The target is the S-layer protein C-terminal domain-containing protein from Lactobacillus acetotolerans.

Target sequence: MKANNFTKVAYPDLANSELSPNAKQDSNKAFTVKALKHNAYLYNQEGKRANKVILNLNSKVKTYGTKTINGRKFYVADNNYYIAAGNIDATKRKLTHNAYVYSQYGNRLGRKVVKQYQVVGTYGDPVGIHGKSYYIIGSGRYLKRANFETR

Starting minibinder sequence: MEEIKKALEEVKTMDPETAMAVLEALYGIVDAEVKDEEEKEALVYEITDLQEYFLDKIEDEELEEMLEEQ

Predicted structure:
Amino acid sequence: MKANNFTKVAYPDLANSELSPNAKQDSNKAFTVKALKHNAYLYNQEGKRANKVILNLNSKVKTYGTKTINGRKFYVADNNYYIAAGNIDATKRKLTHNAYVYSQYGNRLGRKVVKQYQVVGTYGDPVGIHGKSYYIIGSGRYLKRANFETR
Amino acid sequence: MEEIKKALEEVKTMDPETAMAVLEALYGIVDAEVKDEEEKEALVYEITDLQEYFLDKIEDEELEEMLEEQ
Repeated sequence: MKANNFTKVAYPDLANSELSPNAKQDSNKAFTVKALKHNAYLYNQEGKRANKVILNLNSKVKTYGTKTINGRKFYVADNNYYIAAGNIDATKRKLTHNAYVYSQYGNRLGRKVVKQYQVVGTYGDPVGIHGKSYYIIGSGRYLKRANFETR
Repeated sequence: MEEIKKALEEVKTMDPETAMAVLEALYGIVDAEVKDEEEKEALVYEITDLQEYFLDKIEDEELEEMLEEQ
């Protein structure tokens, strides 16, 4: 539950100065800019894919709070679009085995080992890289999905 | 130390799921018992290499079984 305001832009008073009593409540179009940690689809208010657009990893998006649709958490975006919250917020997952860290190209990043039973944050659904499946754990950092599965 | 290295050799001939259970236990022993940091690090890499190797084999076997059932 991290409702951090990395950036919050209040509406200018000149936008409508006659709304002063209502503006005291900051009830209109306050947003927080969030960075995508995974490629993301745009969803409609029924929780279904709205179009074929894919927002790229690392894109910045304006968000207007969260909403649950059909049991799934979304950020509210512009134009009545919704972005799955897992592409922005980490899902905590516990490793079942030691894991190397990989790049977005599937190359091992040096000698770093994430130890078995550590809890890490992952973003979005697993992605495929050269026939293996990975979770994104940070910018340019991936762990194989199999290292989180019980065997 | 010699016992740990013997176990790492023996695990290479085990079925993947048994190997994974043994490797999980061996990591616990290495983490708790090996005092020399350089030696510990080398063993952790060897264990991690084997864990990822056997997980890849398990995934490959599961895919092959799916294809044979078609």

None of these binders has been made or tested, so every structure and binding effect here is a prediction.

Round 1 makes the edit D60E, which is predicted to have essentially no effect on binding. The binder's D60, on helix 3, forms a salt bridge with the target's K132. The longer glutamate keeps the charge but finds no steady partner, so this bridge seems to matter little on its own. The starting design stays.

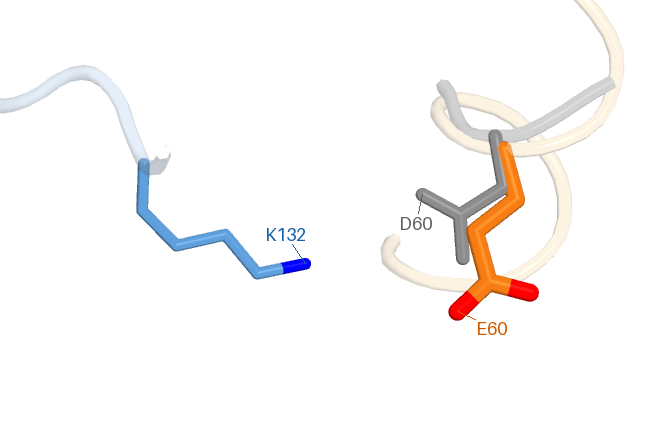
D60E beside the target's K132, with the old side chain in gray, the new one in orange and target residues in blue. These views use one predicted model apiece and draw its polar contacts as dashes; only those that persist from model to model count as bonds in the text.

In round 2, after L55M, the binder shows about the same predicted affinity as the starting design. L55, on helix 3, rests against the target's H97, A146 and N147. Methionine leaves H97 but still reaches A146 and N147, and its flexible hydrophobic chain appears to be an adequate substitute. The edit is not kept.

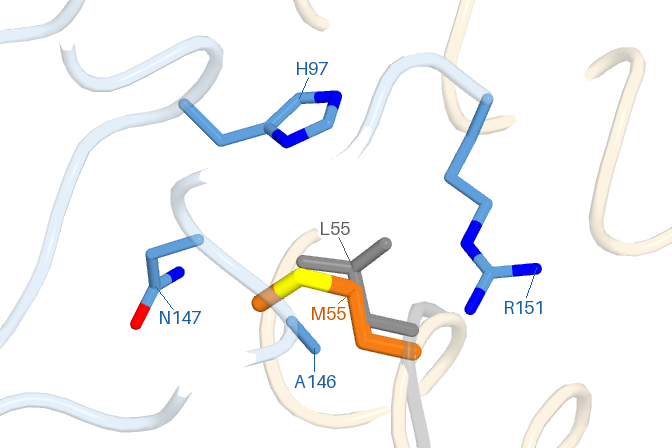
L55M with the target's H97, A146, N147 and R151.

With round 3's E24R included, the binder is expected to outbind the starting design. E24, on helix 2, lies against the target's Y117 and hydrogen-bonds to it. Arginine instead packs against the target's H97 and Q116 and hydrogen-bonds to H97 and the backbone of R151, while the binder's backbone bond to Q116 remains. Its length and hydrogen-bond donors probably let it tie these parts of the target together. This becomes the best design so far.

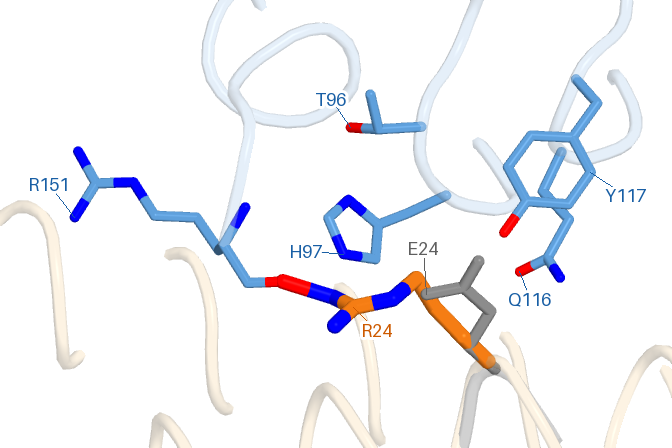
E24R with the target's H97, Q116, Y117 and R151.

Round 4, Q51M with E59L: predicted binding goes down sharply. On helix 3, Q51 hydrogen-bonds to the target's Q116 and the backbone of N98, and E59 forms salt bridges with the target's K132 and R145. Hydrophobic side chains cannot replace these interactions, and no reliable binding pose emerges. Either edit or both could be responsible, and neither is kept.

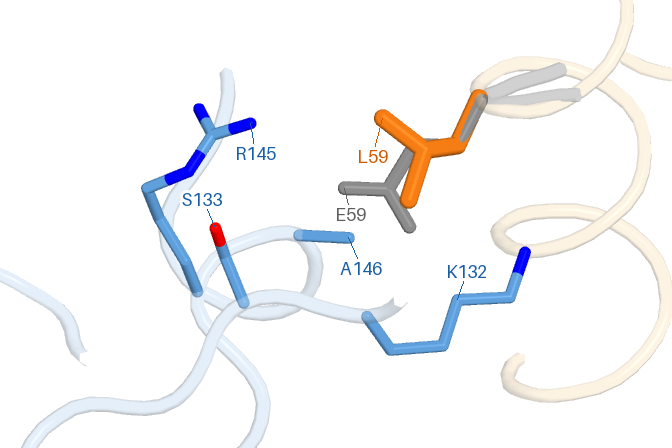
E59L laid onto the earlier design's pose, with the target's K132, S133, R145 and A146.

When introduced in round 5, E41G and D56L greatly impair predicted binding. The binder's E41 has no steady partner, while D56 lies against the target's K132 and pairs with K144. The variant cannot be placed on the target with confidence. Leucine removes an acid from between lysines and glycine may loosen helix 3, but the effects cannot be separated. Both edits are dropped.

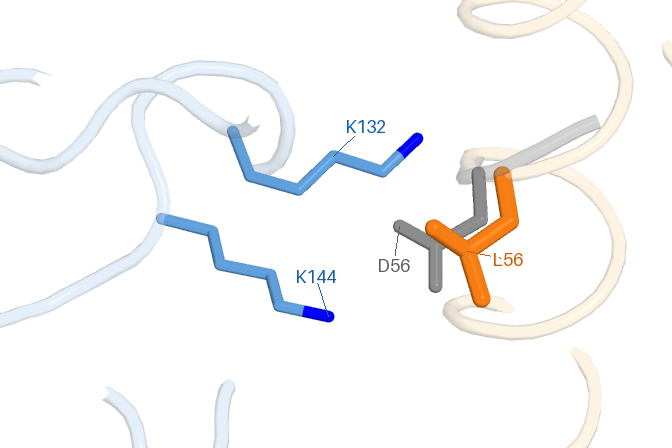
D56L laid onto the earlier design's pose, with the target's K132 and K144.

After Y45Q in round 6, computed affinity is on a par with the best design so far. Y45, on helix 3, packs against the target's R111 and V113 and hydrogen-bonds to R111. Glutamine preserves the R111 contacts and the backbone bond to the target's Y100, and the binder's V44 picks up V113. The aromatic ring thus seems dispensable, though Y45 stays.

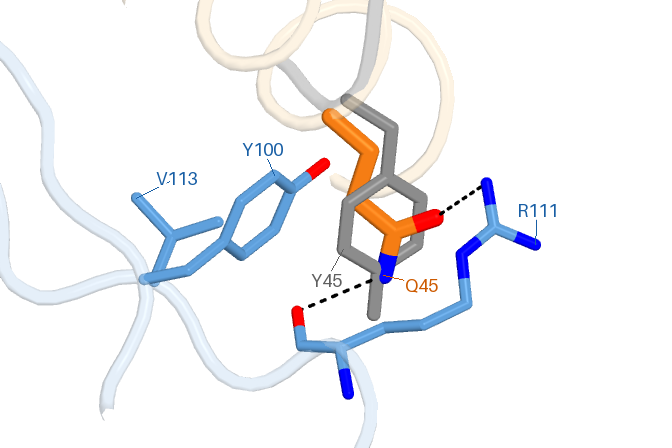
Y45Q with the target's Y100, R111 and V113.

As long as round 7's E52P is included, the binder is predicted to underperform the best design so far. E52 hydrogen-bonds to the target's Y102, N147 and the backbone of Y100, and pairs with K144. Proline only grazes Y102, and the binder's R24 and Y45 also lose hydrogen bonds. A likely cause is that proline, which has no backbone NH, distorts helix 3. The edit is discarded.

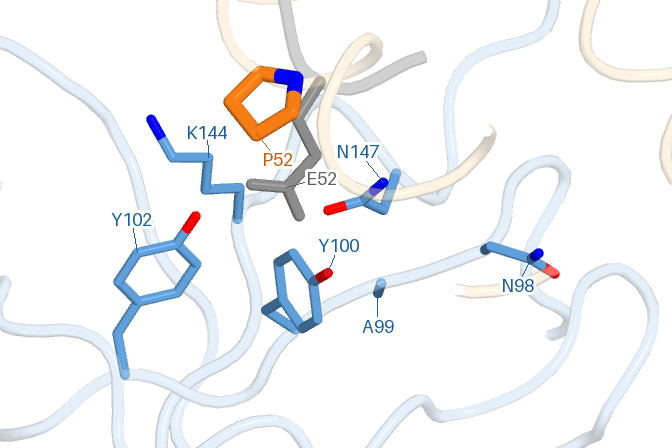
E52P with the target's Y100, Y102, K144 and N147.

Round 8, Q51N with E62D: predicted binding goes down. Both edits shorten a side chain on helix 3 without changing its chemistry. N51 still contacts the target's H97 and N98 but no longer bonds to Q116, and D62 loses the salt bridge that E62 makes with the target's R151. Reach may matter at either position, and the longer residues stay.

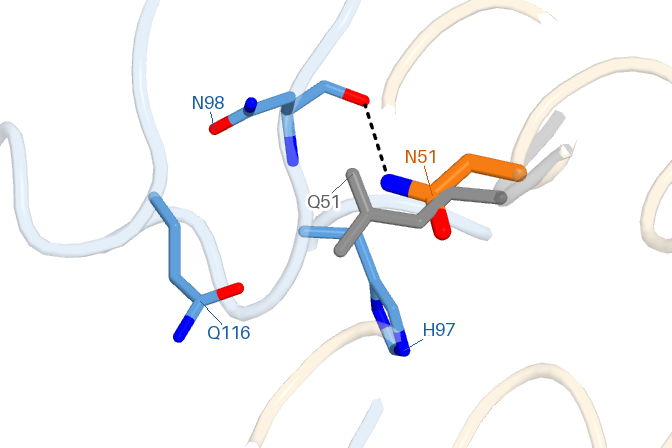
Q51N with the target's H97, N98 and Q116.

When introduced in round 9, R24H severely impairs modelled binding. Histidine packs against and hydrogen-bonds to the target's Q116 and Y117, but gives up arginine's links to H97 and the backbone of R151. The short ring apparently cannot span this site, and its new contacts do not compensate. R24 stays.

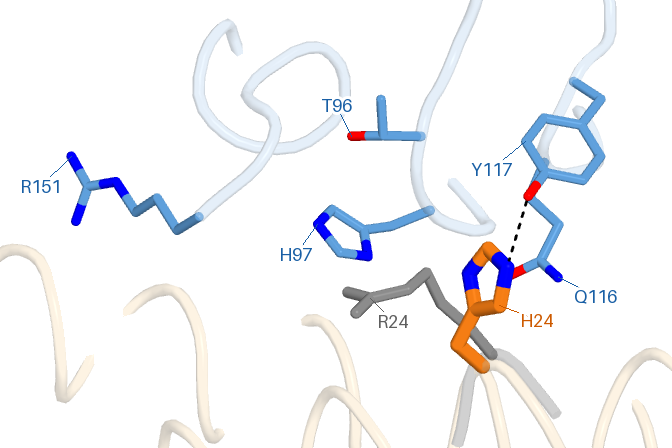
R24H with the target's H97, Q116, Y117 and R151.

After R24D and E62D in round 10, the binder shows a loss in predicted affinity. D24 retains contacts with the target's H97 and Q116 but lacks the bond to the R151 backbone. D62 does keep the salt bridge with R151 this time, which points tentatively to position 24 as the cause. Neither edit is kept.

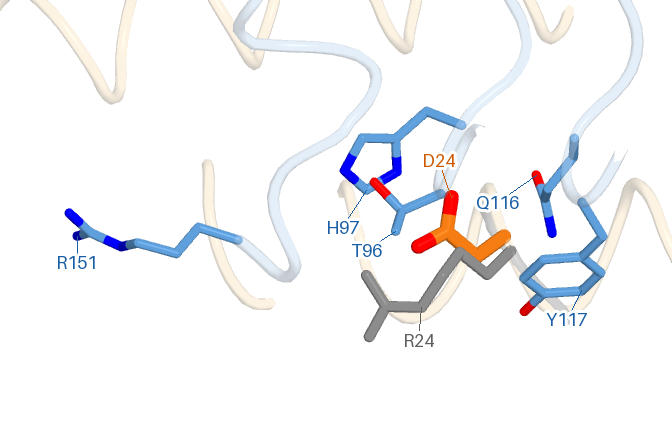
R24D with the target's H97, Q116 and R151.

With round 11's V44A and E62A included, the binder is expected to fall far short of the best design so far. V44 only brushes the target's N98 and V113, and alanine just brushes N98. A62 cannot pair with the target's R151, and the binder's L55 loses hold of R151 too. That looks like the greater loss, although neither edit is tried alone. Both are dropped.

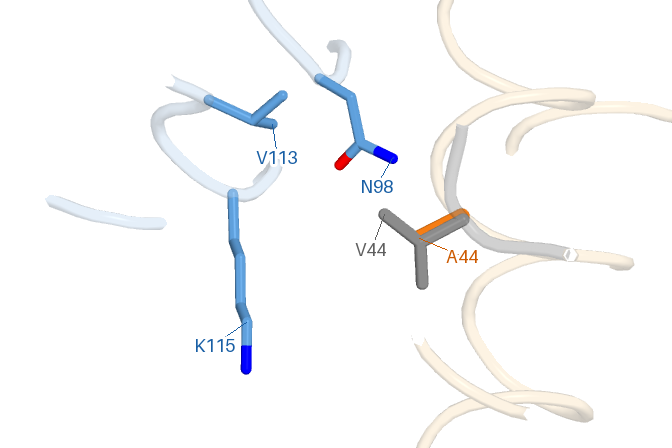
V44A with the target's N98, V113 and K115.

Round 12, E17Y with Y27F: predicted binding goes up. On helix 2, E17 has no steady partner, whereas tyrosine packs against the target's R151, a natural match for an aromatic ring. F27 lies against the target's N98, K115 and Q116 as Y27 does, and the binder's D31 gains a salt bridge with K115. The credit cannot be divided, and both edits enter the best design so far.

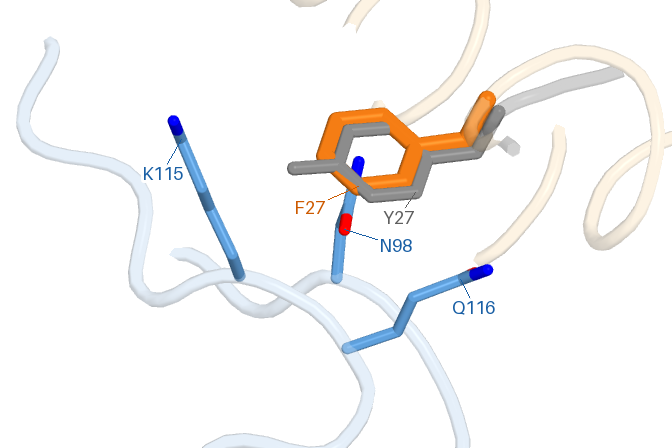
Y27F with the target's N98, K115 and Q116.

When introduced in round 13, F27N and E52T improve predicted binding. Asparagine trades the ring's broad packing for hydrogen bonds to the target's N98 and Q116, plausibly a good fit among amide side chains. T52 gives up glutamate's hydrogen bonds and only skims the target's Y100, Y102 and K144. Those bonds are therefore not essential here, though whether threonine itself helps is unknown. Both edits are carried forward.

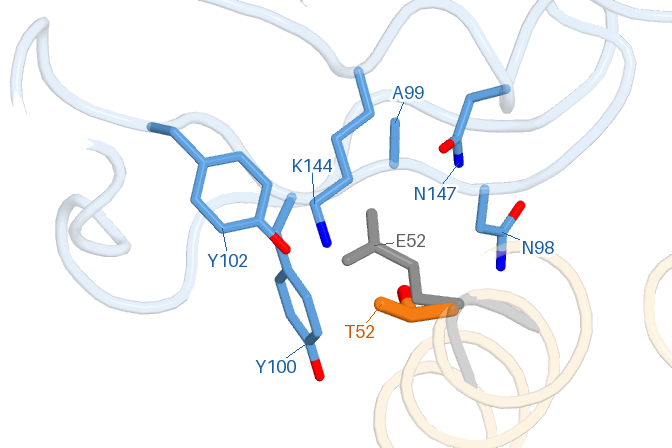
E52T with the target's Y100, Y102, K144 and N147.

After R24D alone in round 14, the binder shows a large loss in computed affinity. Of arginine's contacts with the target's H97, Q116 and R151, aspartate keeps only a hydrogen bond to H97. The binder's N27 and Q51 also lose contacts with Q116, suggesting that arginine supports its neighbors in this design. R24 stays.

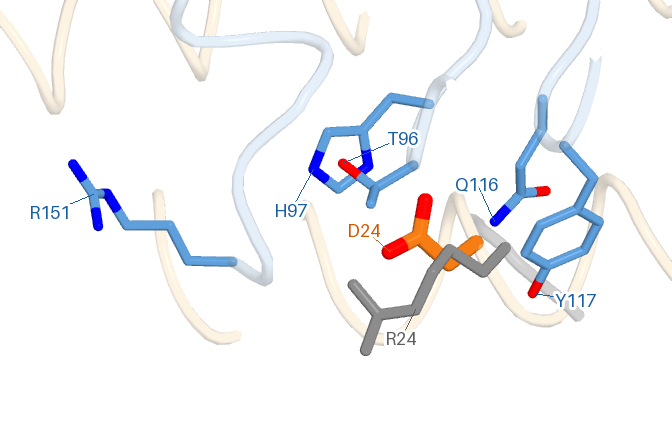
R24D with the target's H97, Q116 and R151.

As long as round 15's L55I is included, the binder is expected to underperform the best design so far. Isoleucine touches the same target residues as leucine, H97, A146 and N147, so these contacts do not explain the drop. The binder's D56 does lose a backbone hydrogen bond to the target's K132, perhaps because branching near the backbone shifts the helix. L55 stays.

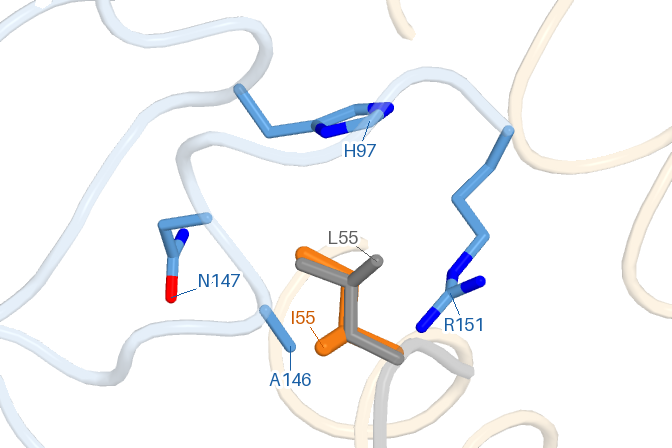
L55I with the target's H97, A146 and N147.

Round 16, Y45G with Y53V: predicted binding goes down. Glycine keeps the backbone bond to the target's Y100 but has no side chain to lay against R111 and V113. Position 53 has no steady target contact before or after. Lost packing could be the cause, as could a less stable helix 3, since both new residues are poorer helix formers. Neither edit is kept.

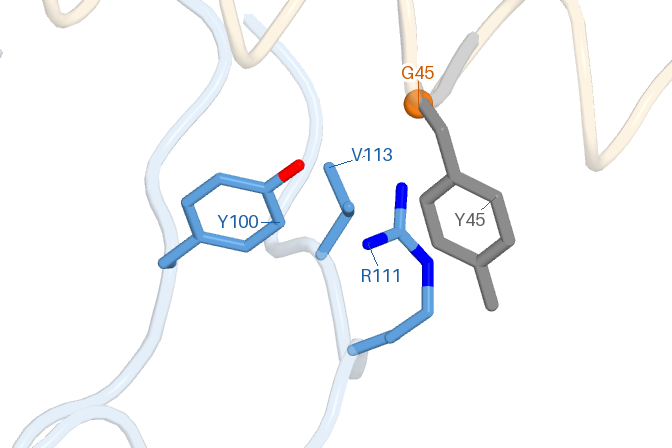
Y45G with the target's Y100, R111 and V113.

When introduced in round 17, R24D and D31M strongly impair predicted binding. D24 contacts the target's H97 and Q116 but misses R151, and the binder's N27 and Q51 again lose contacts with Q116. M31 replaces the salt bridge to the target's K115 with simple packing. R24D alone already causes a large drop, so little can be said about D31M. Both are discarded.

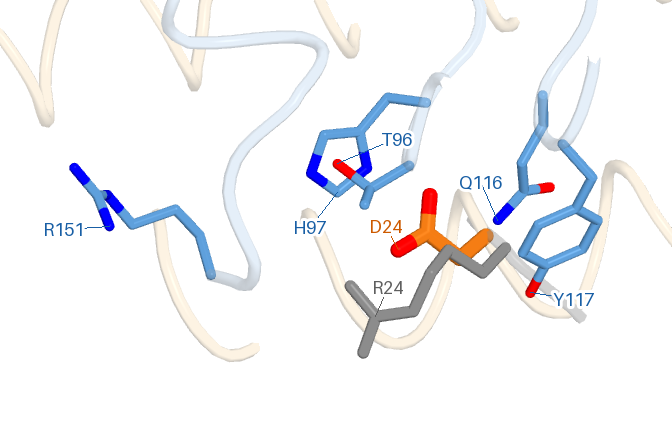
R24D with the target's H97, Q116 and R151.

After E69N in round 18, predicted affinity is about level with the best design so far. Neither residue makes steady contact with the target from the end of helix 3, which probably explains why removing the charge matters so little. The edit is not kept.

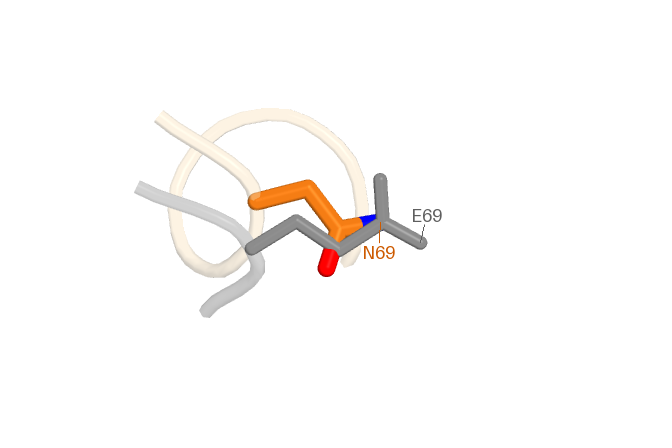
E69N, with no target residue close enough to be drawn.

The best design overall comes from round 13 and differs from the start by E17Y, E24R, Y27N and E52T. It is predicted to bind far better than the starting design, and its interface is modelled with confidence.

Final sequence: MEEIKKALEEVKTMDPYTAMAVLRALNGIVDAEVKDEEEKEALVYEITDLQTYFLDKIEDEELEEMLEEQ

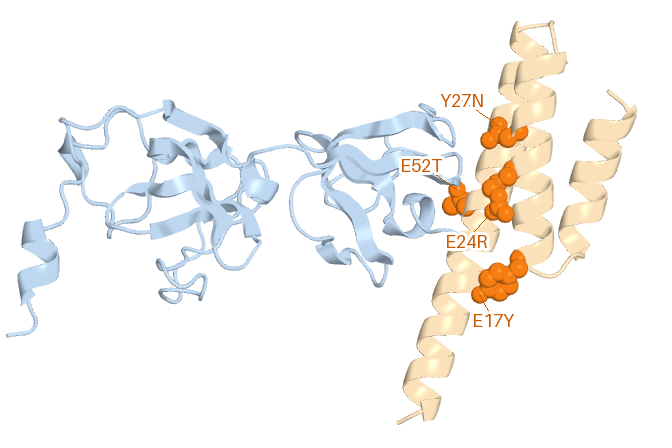
The final complex, with the target in pale blue, the binder in pale orange and side chains that differ from the start as orange spheres.

Against this target, the predictions most clearly favor arginine at binder position 24, reaching the target's H97, Q116 and the backbone of R151. Glutamate, histidine and aspartate all fare worse there. Around the target's N98 and Q116, they favor hydrogen-bonding side chains, N27 and Q51, while the target's R151 is well served by the binder's Y17 and E62. These preferences are less certain, because they come from paired edits.

On helix 3, the favored designs have leucine or methionine at position 55 against the target's A146 and N147, and tyrosine or glutamine at position 45 against R111. They also retain D56 and E59 facing the target's basic K132, K144 and R145. Position 52 can be a small threonine in combination with N27, and positions 60 and 69 tolerate the polar swaps tried.

The predictions argue against proline at 52 and isoleucine at 55. With the caution that paired edits require, they also disfavor glycine in helix 3, shorter side chains at 51 or 62, and hydrophobic residues in place of Q51, D56 or E59.